Today's target is the transcription antitermination protein NusB, from a gammaproteobacterium, and the binder is a designed miniprotein of 84 residues. Every structure and every verdict you'll hear comes from computation. Nobody has tested any of this at the bench, so treat each call about binding as a prediction.

Here is the target chain: MRWERRRRARRLLVQALYQQQLTGSDADEILSQFRLREDYGRADTEFFTDLLRAATARRDELDRQISAASDIPVERIDPVERAVLWTALAEMQGRGTGRAVAINEAIELARQFGADHGYRFVNAVLDRWSRATPEARSDPDADHAD

And here is the design we start from: MKWKISVDYPDGSSEVKRVDVDSFEELFEHVKPHARKAAFVMVRGSEGLRLALNLARKIPESELRELLEPFVESVIAAEEAAAQ

Backbone model:
């Protein structure tokens, strides 16, 4: 149940961060719209809210991390795949989610929403970021709920 | 033309449907069942073009057509231009 609620929250995050790219809306406006969805209460709403705000606040930093791990410029990345990357990076850095879990969830989100074969790009970026970033694990139980 | 339709439902379930059709009318037949049932629908075409609909309210089929048709025709036009 807890893993299902977080998985649903990641789906909402990808949709919210995609919408933000199109509309330029701030996190609070997007949050007010997502609260109206019939499926909102099925997700871990604290997880969703915290990461939406974190990914918005850290946008430039997250884009720099993606740029360093990407073969293409950030502005040419598919907006859905960019939202998946923001979600995964913000979660790994802000919630202590283990990298294997976060990367696997990102691949699944890219399969569901992204371009055909775009999950390969998402995997490549996150793998390169992970190899280049020393792991500082502080909560070994953070993602065991899967 | 390849299209991806991604759907989230009110009960928290989801599905992805892939269709290979060449006209708006054919594509619309695959999308319209979701308008009254889904919380979210994304339609992706070629060239990375996509439309996402956050369906906090149920919409009539005619409103869905009005949102989708210009997008789908734009994707078809872009595909035809790329084939030149």
């Amino acid at each position: 149940m807890r893993w299902e609620r977080r998985r649903r929250a990641r789906r909402l995050l990808v949709q919210a961060l995609y919408q933000q790219q199109l509309t330029g809306s701030d996190a609070d406006e997007i949050l007010s719209q997502f609260r109206l969805r019939e499926d909102y209460g099925r997700a871990d709403t604290e997880f969703f809210t915290d990461l939406l705000r974190a990914a918005t606040a850290r946008r430039d930093e997250l884009d720099r991390q993606i740029s360093a791990a990407s073969d293409i410029p950030v502005e040419r990345i598919d907006p859905v795949e960019r939202a998946v990357l923001w979600t995964a990076l913000a979660e790994m850095q802000g919630r202590g989610t283990g990298r294997a879990v976060a990367i696997n969830e990102a691949i699944e989100l890219a399969r569901q929403f992204g371009a055909d074969h775009g999950y390969r790009f998402v995997n490549a970026v996150l793998d390169r970021w992970s190899r280049a970033t020393p792991e500082a694990r502080s909560d070994p139980d953070a993602d065991h709920a899967d | 033309m390849k299209w991806k339709i991604s759907v989230d439902y009110p009960d928290g379930s989801s599905e992805v449907k892939r269709v290979d059709v060449d006209s708006f009318e054919e594509l619309f037949e695959h999308v319209k069942p979701h308008a009254r049932k889904a919380a979210f629908v994304m339609v992706r075409g070629s060239e990375g073009l996509r439309l996402a609909l956050n369906l906090a309210r149920k919409i009539p089929e005619s409103e869905l057509r009005e949102l989708l048709e210009p997008f789908v025709e734009s994707v078809i036009a872009a595909e035809e231009a790329a084939a030149q």

Let me show you how the starting model sits. The binder lays a sheet and its connecting loops against helices and loops of the target. On strand 1, Lys4 and Ser6 hydrogen-bond to the target's backbone around Arg111, Gln112 and Gly114, and Asp8 forms salt bridges with the target's Arg11 and Arg37. On strand 3, Phe40 packs against Gln15, Arg37 and Phe113, Met42 rests on Tyr18, Val80 and Phe113, and Arg44 pairs with Asp78. At the edge, the binder's Arg50 lies over Tyr18 and Pro79 and also pairs with Asp78, while Lys58 pairs with Glu38. So the target offers a patch rich in arginine, a few acidic residues, and some greasy and aromatic surface in between.

The first variant carries His34Leu, on helix 1 of the binder, and the mutation is likely an improvement by prediction. Neither the old histidine nor the new leucine has a steady contact with the target. What changes is elsewhere: Lys4 picks up a hydrogen bond to the backbone of Gln112, and Asn54 gains one to Arg37. Those contacts fit a better interface, but they don't tell us how a residue away from it brings them about. Leu34 goes into the baseline.

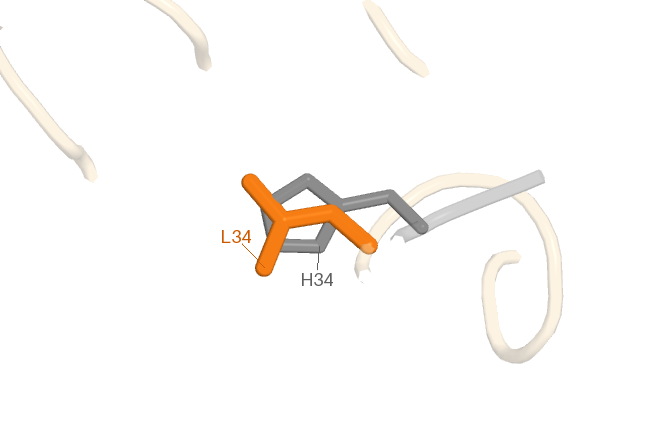
His34Leu on the binder, old side chain in gray and new one in orange, with no target residue close enough to be drawn in blue. These views use one predicted model apiece and draw its polar contacts as dashes; the discussion ignores those that don't recur across predictions.

Applied to the baseline, Arg44Phe is predicted to disfavor binding, and strongly. Arg44, on strand 3, holds a salt bridge with the target's Asp78, hydrogen-bonds to the backbone of Phe113, and packs on Gly114 and Ala115. Phe44 keeps only packing on Phe113. Strand 1 also loses backbone hydrogen bonds from Lys4 and Ser6. My inference is that an uncharged ring can't replace a positive charge beside Asp78. The baseline keeps Arg44.

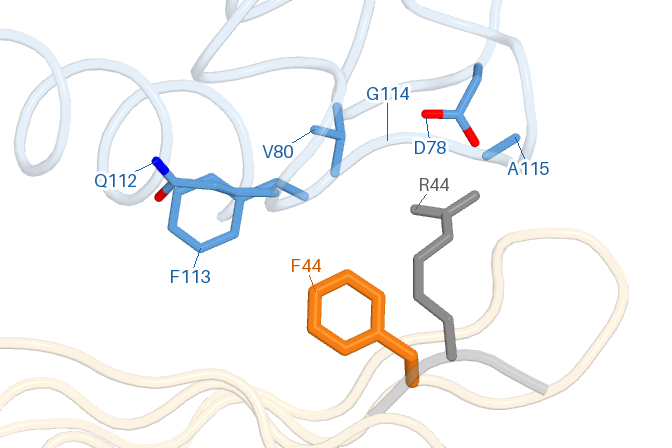
Arg44Phe, shown with target residues Asp78, Val80, Gln112, Phe113, Gly114 and Ala115.

The binder with Asp11Gln underperforms the baseline by a wide margin, as modelled. This residue sits in the loop between strands 1 and 2, and Asp11 only grazes the target's Arg42. Gln11 grazes Arg42 and Arg8, so direct contact hardly changes, though Asn54 loses its hydrogen bond to Arg37. Losing a negative charge near arginines may be part of the reason, but contacts this thin don't account for so large a drop. Asp11 stays.

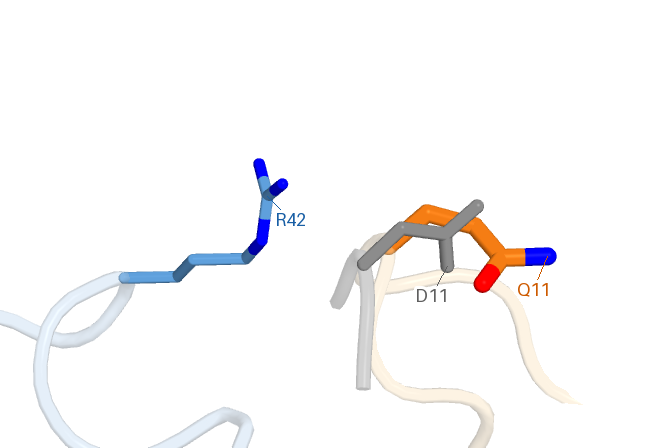
Asp11Gln, shown with target residue Arg42.

Here's my read on Phe40Leu: probably a large loss in predicted affinity. In the baseline, Phe40 sits on strand 3 and packs on the target's Gln15 and Phe113. With leucine, the model settles on no reliable placement, so there are no new contacts to compare. Leucine is still greasy, but it's smaller and has no aromatic ring, and I suspect that matters here. The baseline doesn't move.

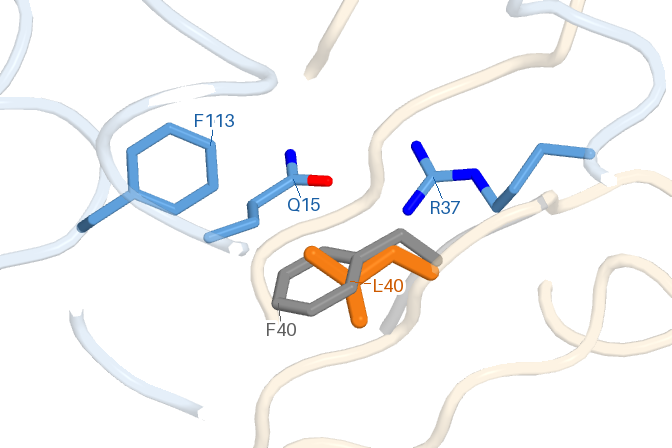
Phe40Leu, laid onto the earlier design's pose, with target residues Gln15, Arg37 and Phe113.

Taken on its own, Phe40Ser appears to disfavor binding strongly in the predictions. It's the same strand 3 position, now with a small polar side chain. Ser40 does make hydrogen bonds to the target's Gln15 and Arg37, yet the packing of the ring is gone. Around it, Lys4 loses its bond to the backbone of Gln112, Met42 comes off Val80, and Arg44 loses its bond to the backbone of Phe113. The likely lesson is that two new polar contacts don't pay for a lost aromatic surface. Phe40 stays in the baseline.

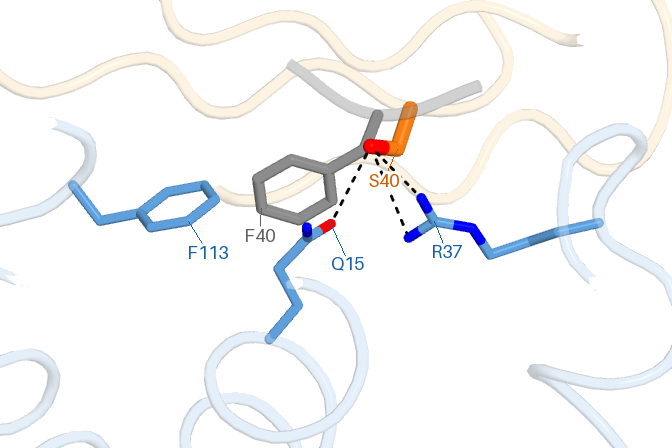
Phe40Ser, shown with target residues Gln15, Arg37 and Phe113.

For this binder, Asp8Gly is predicted to hinder binding, and the effect is large. Asp8, on strand 1, forms a salt bridge with the target's Arg11 and a hydrogen bond to Gln15, even with the like-charged Asp39 close by. The glycine variant yields no dependable pose. Glycine has no side chain to offer, so it can't answer Arg11, and that is the plainest inference. Asp8 remains.

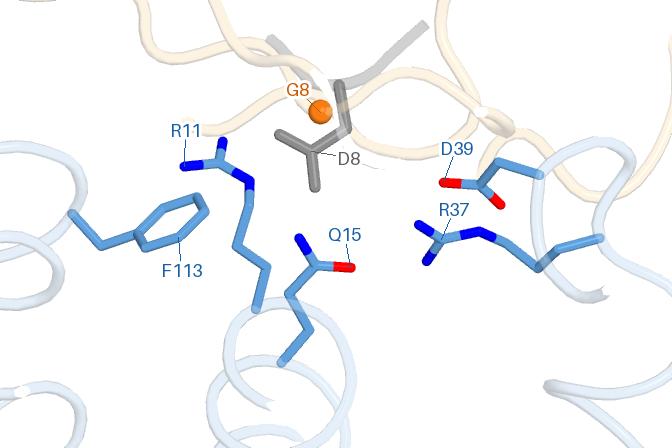
Asp8Gly, laid onto the earlier design's pose, with target residues Arg11, Gln15, Arg37, Asp39 and Phe113.

Back to strand 3 with Arg44Lys, which is likely a wash by prediction. The contacts alone look poorer: Lys44 only brushes Phe113, Gly114 and Ala115, without the modelled salt bridge to Asp78, and strand 1 again drops backbone hydrogen bonds from Lys4 and Ser6. Asp8 and Arg50 pick up some packing, on Arg11 and Val80. Lysine does keep the positive charge, which may be why it holds up where phenylalanine doesn't. With no clear gain, the baseline keeps arginine.

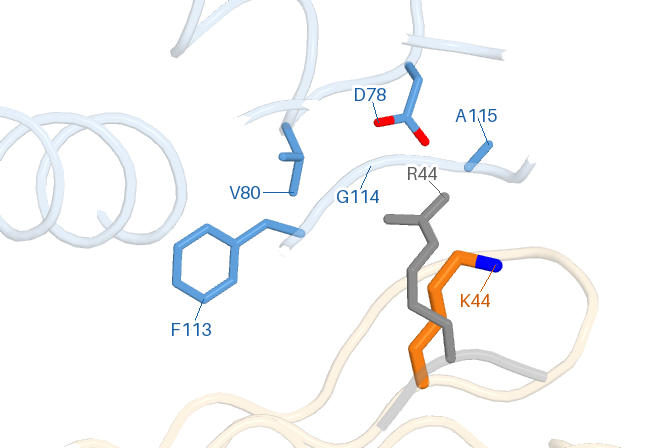
Arg44Lys, shown with target residues Asp78, Val80, Phe113, Gly114 and Ala115.

Applied to the baseline, Arg44Glu is predicted to disfavor binding by a large margin. This time the strand 3 side chain turns from positive to negative, and no trustworthy placement comes out of the model. Glutamate would face the target's Asp78 with the same charge, so repulsion is a reasonable inference. Arg44 stays where it is.

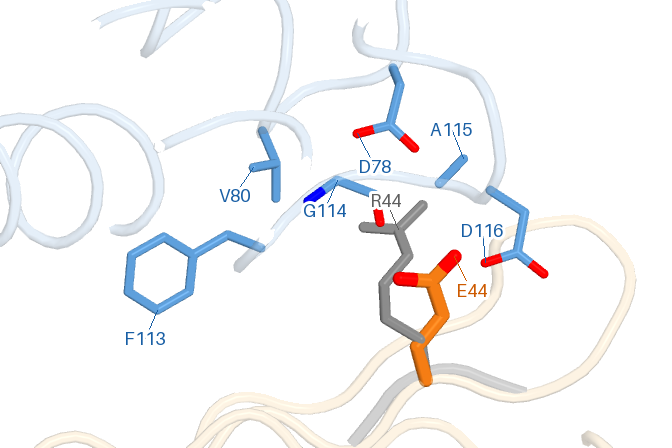
Arg44Glu, laid onto the earlier design's pose, with target residues Asp78, Val80, Phe113, Gly114, Ala115 and Asp116.

The binder with Lys4Leu falls far below the baseline in the predictions. Lys4, on strand 1, hydrogen-bonds to the target's backbone at Arg111, Gln112 and Gly114. Leu4 just touches Gln112, Phe113 and Gly114. Ser6 loses its own backbone bond to Gln112, and Phe40 and Met42 lose packing on Phe113 and Val80. Leucine's side chain can't hydrogen-bond, so it leaves those backbone groups unanswered. The baseline keeps Lys4.

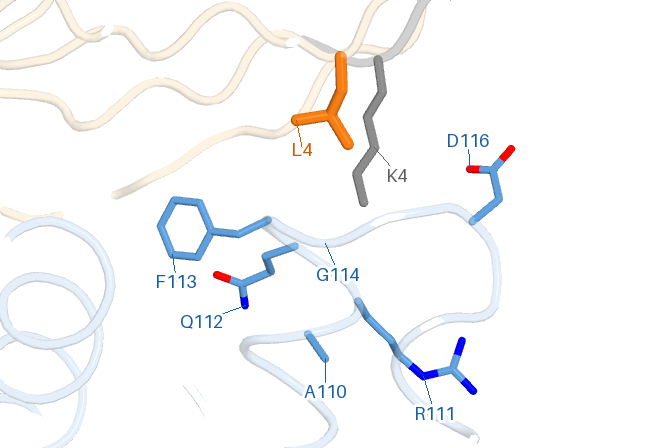
Lys4Leu, shown with target residues Ala110, Arg111, Gln112, Phe113, Gly114 and Asp116.

Here's my read on Arg50Gln: probably a large loss in predicted affinity. Position 50 is in the loop before strand 4, and in the baseline Arg50 packs on the target's Tyr18 and Pro79. Gln50 still packs on Tyr18, and its backbone gains a hydrogen bond there, but Pro79 is lost. Farther off, Arg18 of the binder gives up a salt bridge with Asp116. A polar, uncharged side chain may suit this mostly nonpolar spot badly, though these changes look modest for such a drop. Arg50 stays for now.

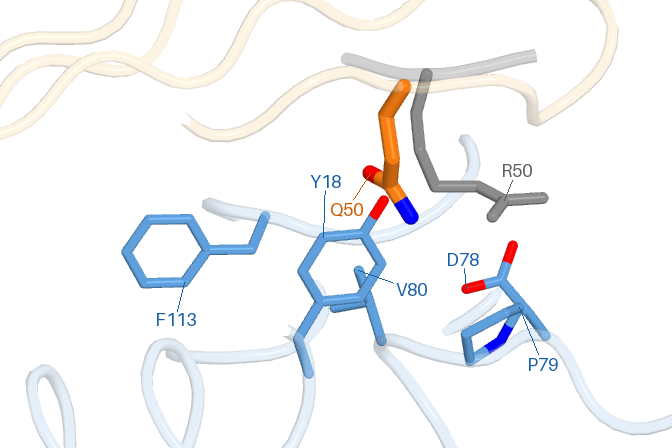
Arg50Gln, shown with target residues Tyr18, Asp78, Pro79, Val80 and Phe113.

Taken on its own, Leu55Asn appears to favor binding in the model. Leu55 is in the loop after strand 4 and has no steady contact with the target. Asn55 hydrogen-bonds to the target's backbone at Leu36 and Glu38, and nearby Arg57 now forms a salt bridge with Glu38. There are costs: Arg18 loses Asp116, Phe40 loses its packing on Phe113, and Ala56 loses Leu36. My inference is that a polar side chain suits exposed backbone in a way leucine cannot. Asn55 joins the baseline, alongside Leu34.

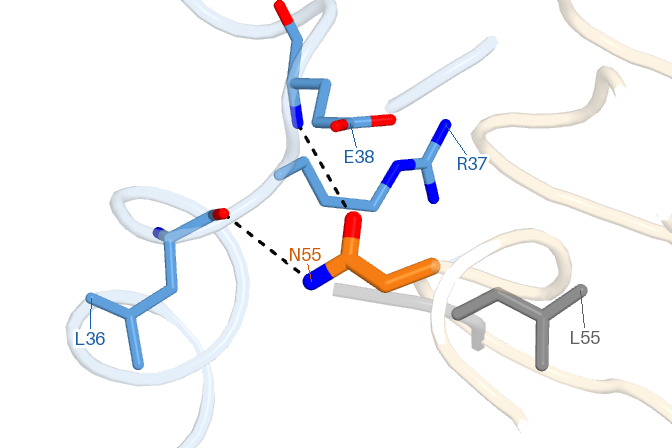
Leu55Asn, shown with target residues Leu36, Arg37 and Glu38.

For this binder, Asp8Asn is predicted to hinder binding, a plain loss. On strand 1, Asp8 pairs with the target's Arg37 and hydrogen-bonds to Gln15. Asn8 hydrogen-bonds to Gln112 instead. It's nearly the same size but carries no charge, so the salt bridge goes, and that probably costs more than easing the contact with Asp39 returns. Asn55 also loses its bond to the backbone of Leu36. Asp8 holds its place.

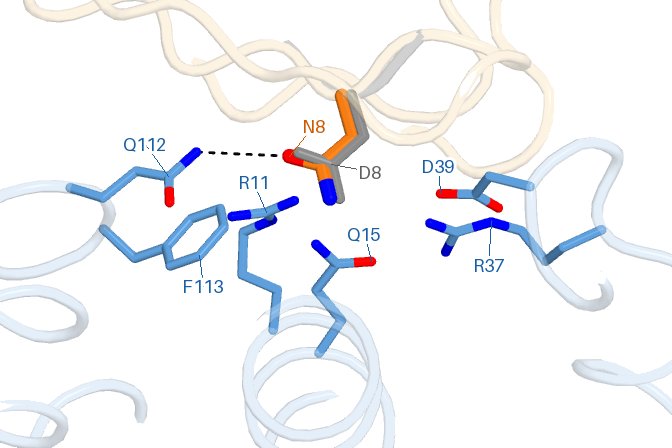
Asp8Asn, shown with target residues Arg11, Gln15, Arg37, Asp39, Gln112 and Phe113.

At the loop before strand 4, Arg50Pro is likely an improvement by prediction. Arg50 here packs on the target's Tyr18 and Pro79, with a hydrogen bond to Tyr18 and a salt bridge to Asp78. Pro50 gives up that salt bridge, packs on Tyr18 and Val80, and makes a backbone hydrogen bond to Tyr18. Its neighbor Leu49 now packs on Pro79. A compact nonpolar side chain plausibly fits this surface better than glutamine's polar one. Pro50 enters the baseline, with Leu34 and Asn55.

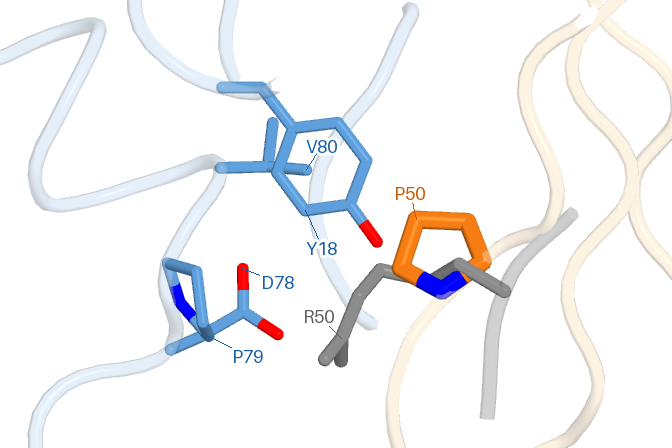
Arg50Pro, shown with target residues Tyr18, Asp78, Pro79 and Val80.

Applied to the baseline, Pro10Lys is predicted to be binding-neutral. Pro10 sits in the loop after strand 1 and packs on the target's Glu38, and Lys10 does the same. Opposite charges might be expected to help, but no salt bridge appears in the model. The baseline keeps proline.

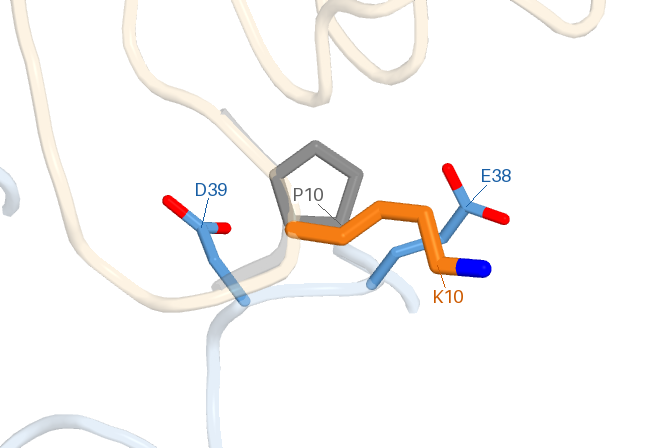
Pro10Lys, shown with target residues Glu38 and Asp39.

The binder with Pro33Lys matches the baseline, as far as the predictions can tell. This position is on helix 1, next to Leu34, and neither side chain has a steady contact with the target. With nothing at the interface changing, a tie is unsurprising. Pro33 stays.

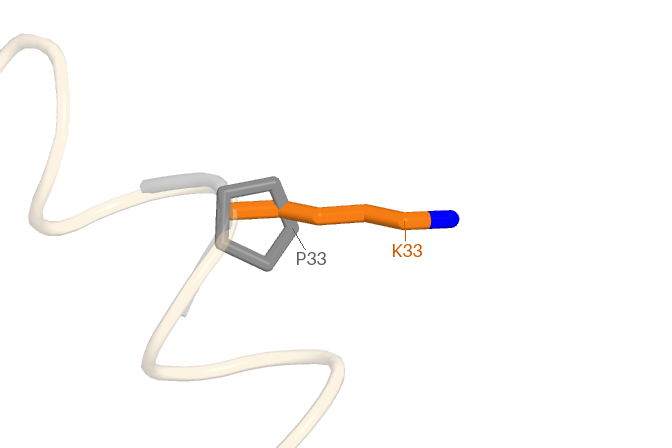
Pro33Lys, with no target residue close enough to be drawn.

Here's my read on Asp8Tyr: probably a large loss in predicted affinity. Asp8 pairs with the target's Arg11 and Arg37 and hydrogen-bonds to Gln15. Tyr8 packs on Arg11 and Phe113 and hydrogen-bonds to Gln112, so it isn't short of contacts. Both salt bridges are gone, though, and Asn55 again loses its bond to the backbone of Leu36. The likely reason is that an aromatic ring doesn't replace a negative charge between two arginines. The baseline stands.

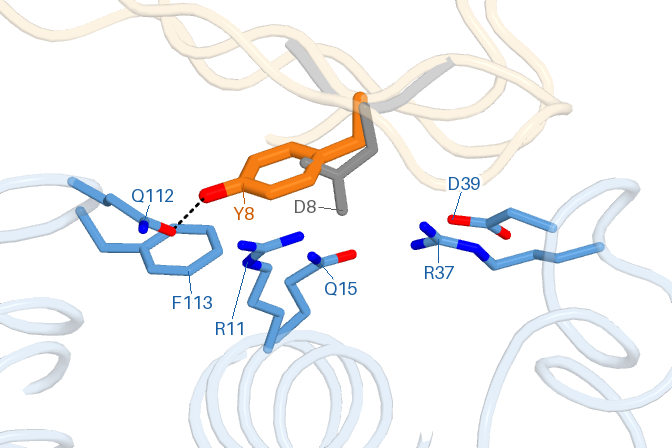
Asp8Tyr, shown with target residues Arg11, Gln15, Arg37, Asp39, Gln112 and Phe113.

That leaves the baseline with His34Leu, Leu55Asn and Arg50Pro as the best design, predicted to be far better than the start: MKWKISVDYPDGSSEVKRVDVDSFEELFEHVKPLARKAAFVMVRGSEGLPLALNNARKIPESELRELLEPFVESVIAAEEAAAQ

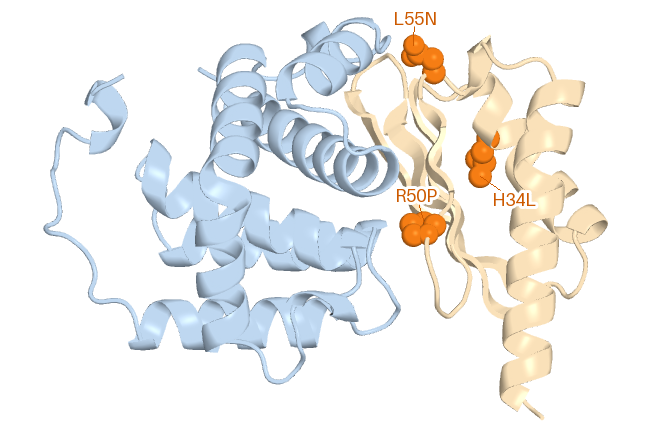
The whole final complex, target in pale blue and binder in pale orange, with the side chains that differ from the start as orange spheres.

So what does this target want from a binder, as far as the predictions go? They favor a negative charge at position 8, facing the target's Arg11 and Arg37; glycine, asparagine and tyrosine all fare worse. They favor a positive charge at 44, near Asp78, where lysine holds level with arginine but phenylalanine and glutamate fall well short. At 40 they favor phenylalanine over both leucine and serine, and at 4 a lysine that can reach the target's backbone around Arg111 to Gly114.

In the loops, asparagine at 55 is favored for its hydrogen bonds to the backbone of Leu36 and Glu38, and proline at 50 for its fit against Tyr18 and Val80. Glutamine at 50 does poorly, though it was modelled before Asn55 came in, so that comparison isn't perfectly clean. Aspartate at 11 and leucine at 34 also look worth keeping, for reasons the contacts don't settle. Positions 10 and 33 seem to tolerate lysine.

What to avoid, then, is removing the charge at 8, removing or reversing it at 44, trimming the aromatic ring at 40, or putting a greasy side chain at 4. And count contacts with caution: Ser40 and Tyr8 both gain new ones, and both are still predicted to bind far worse.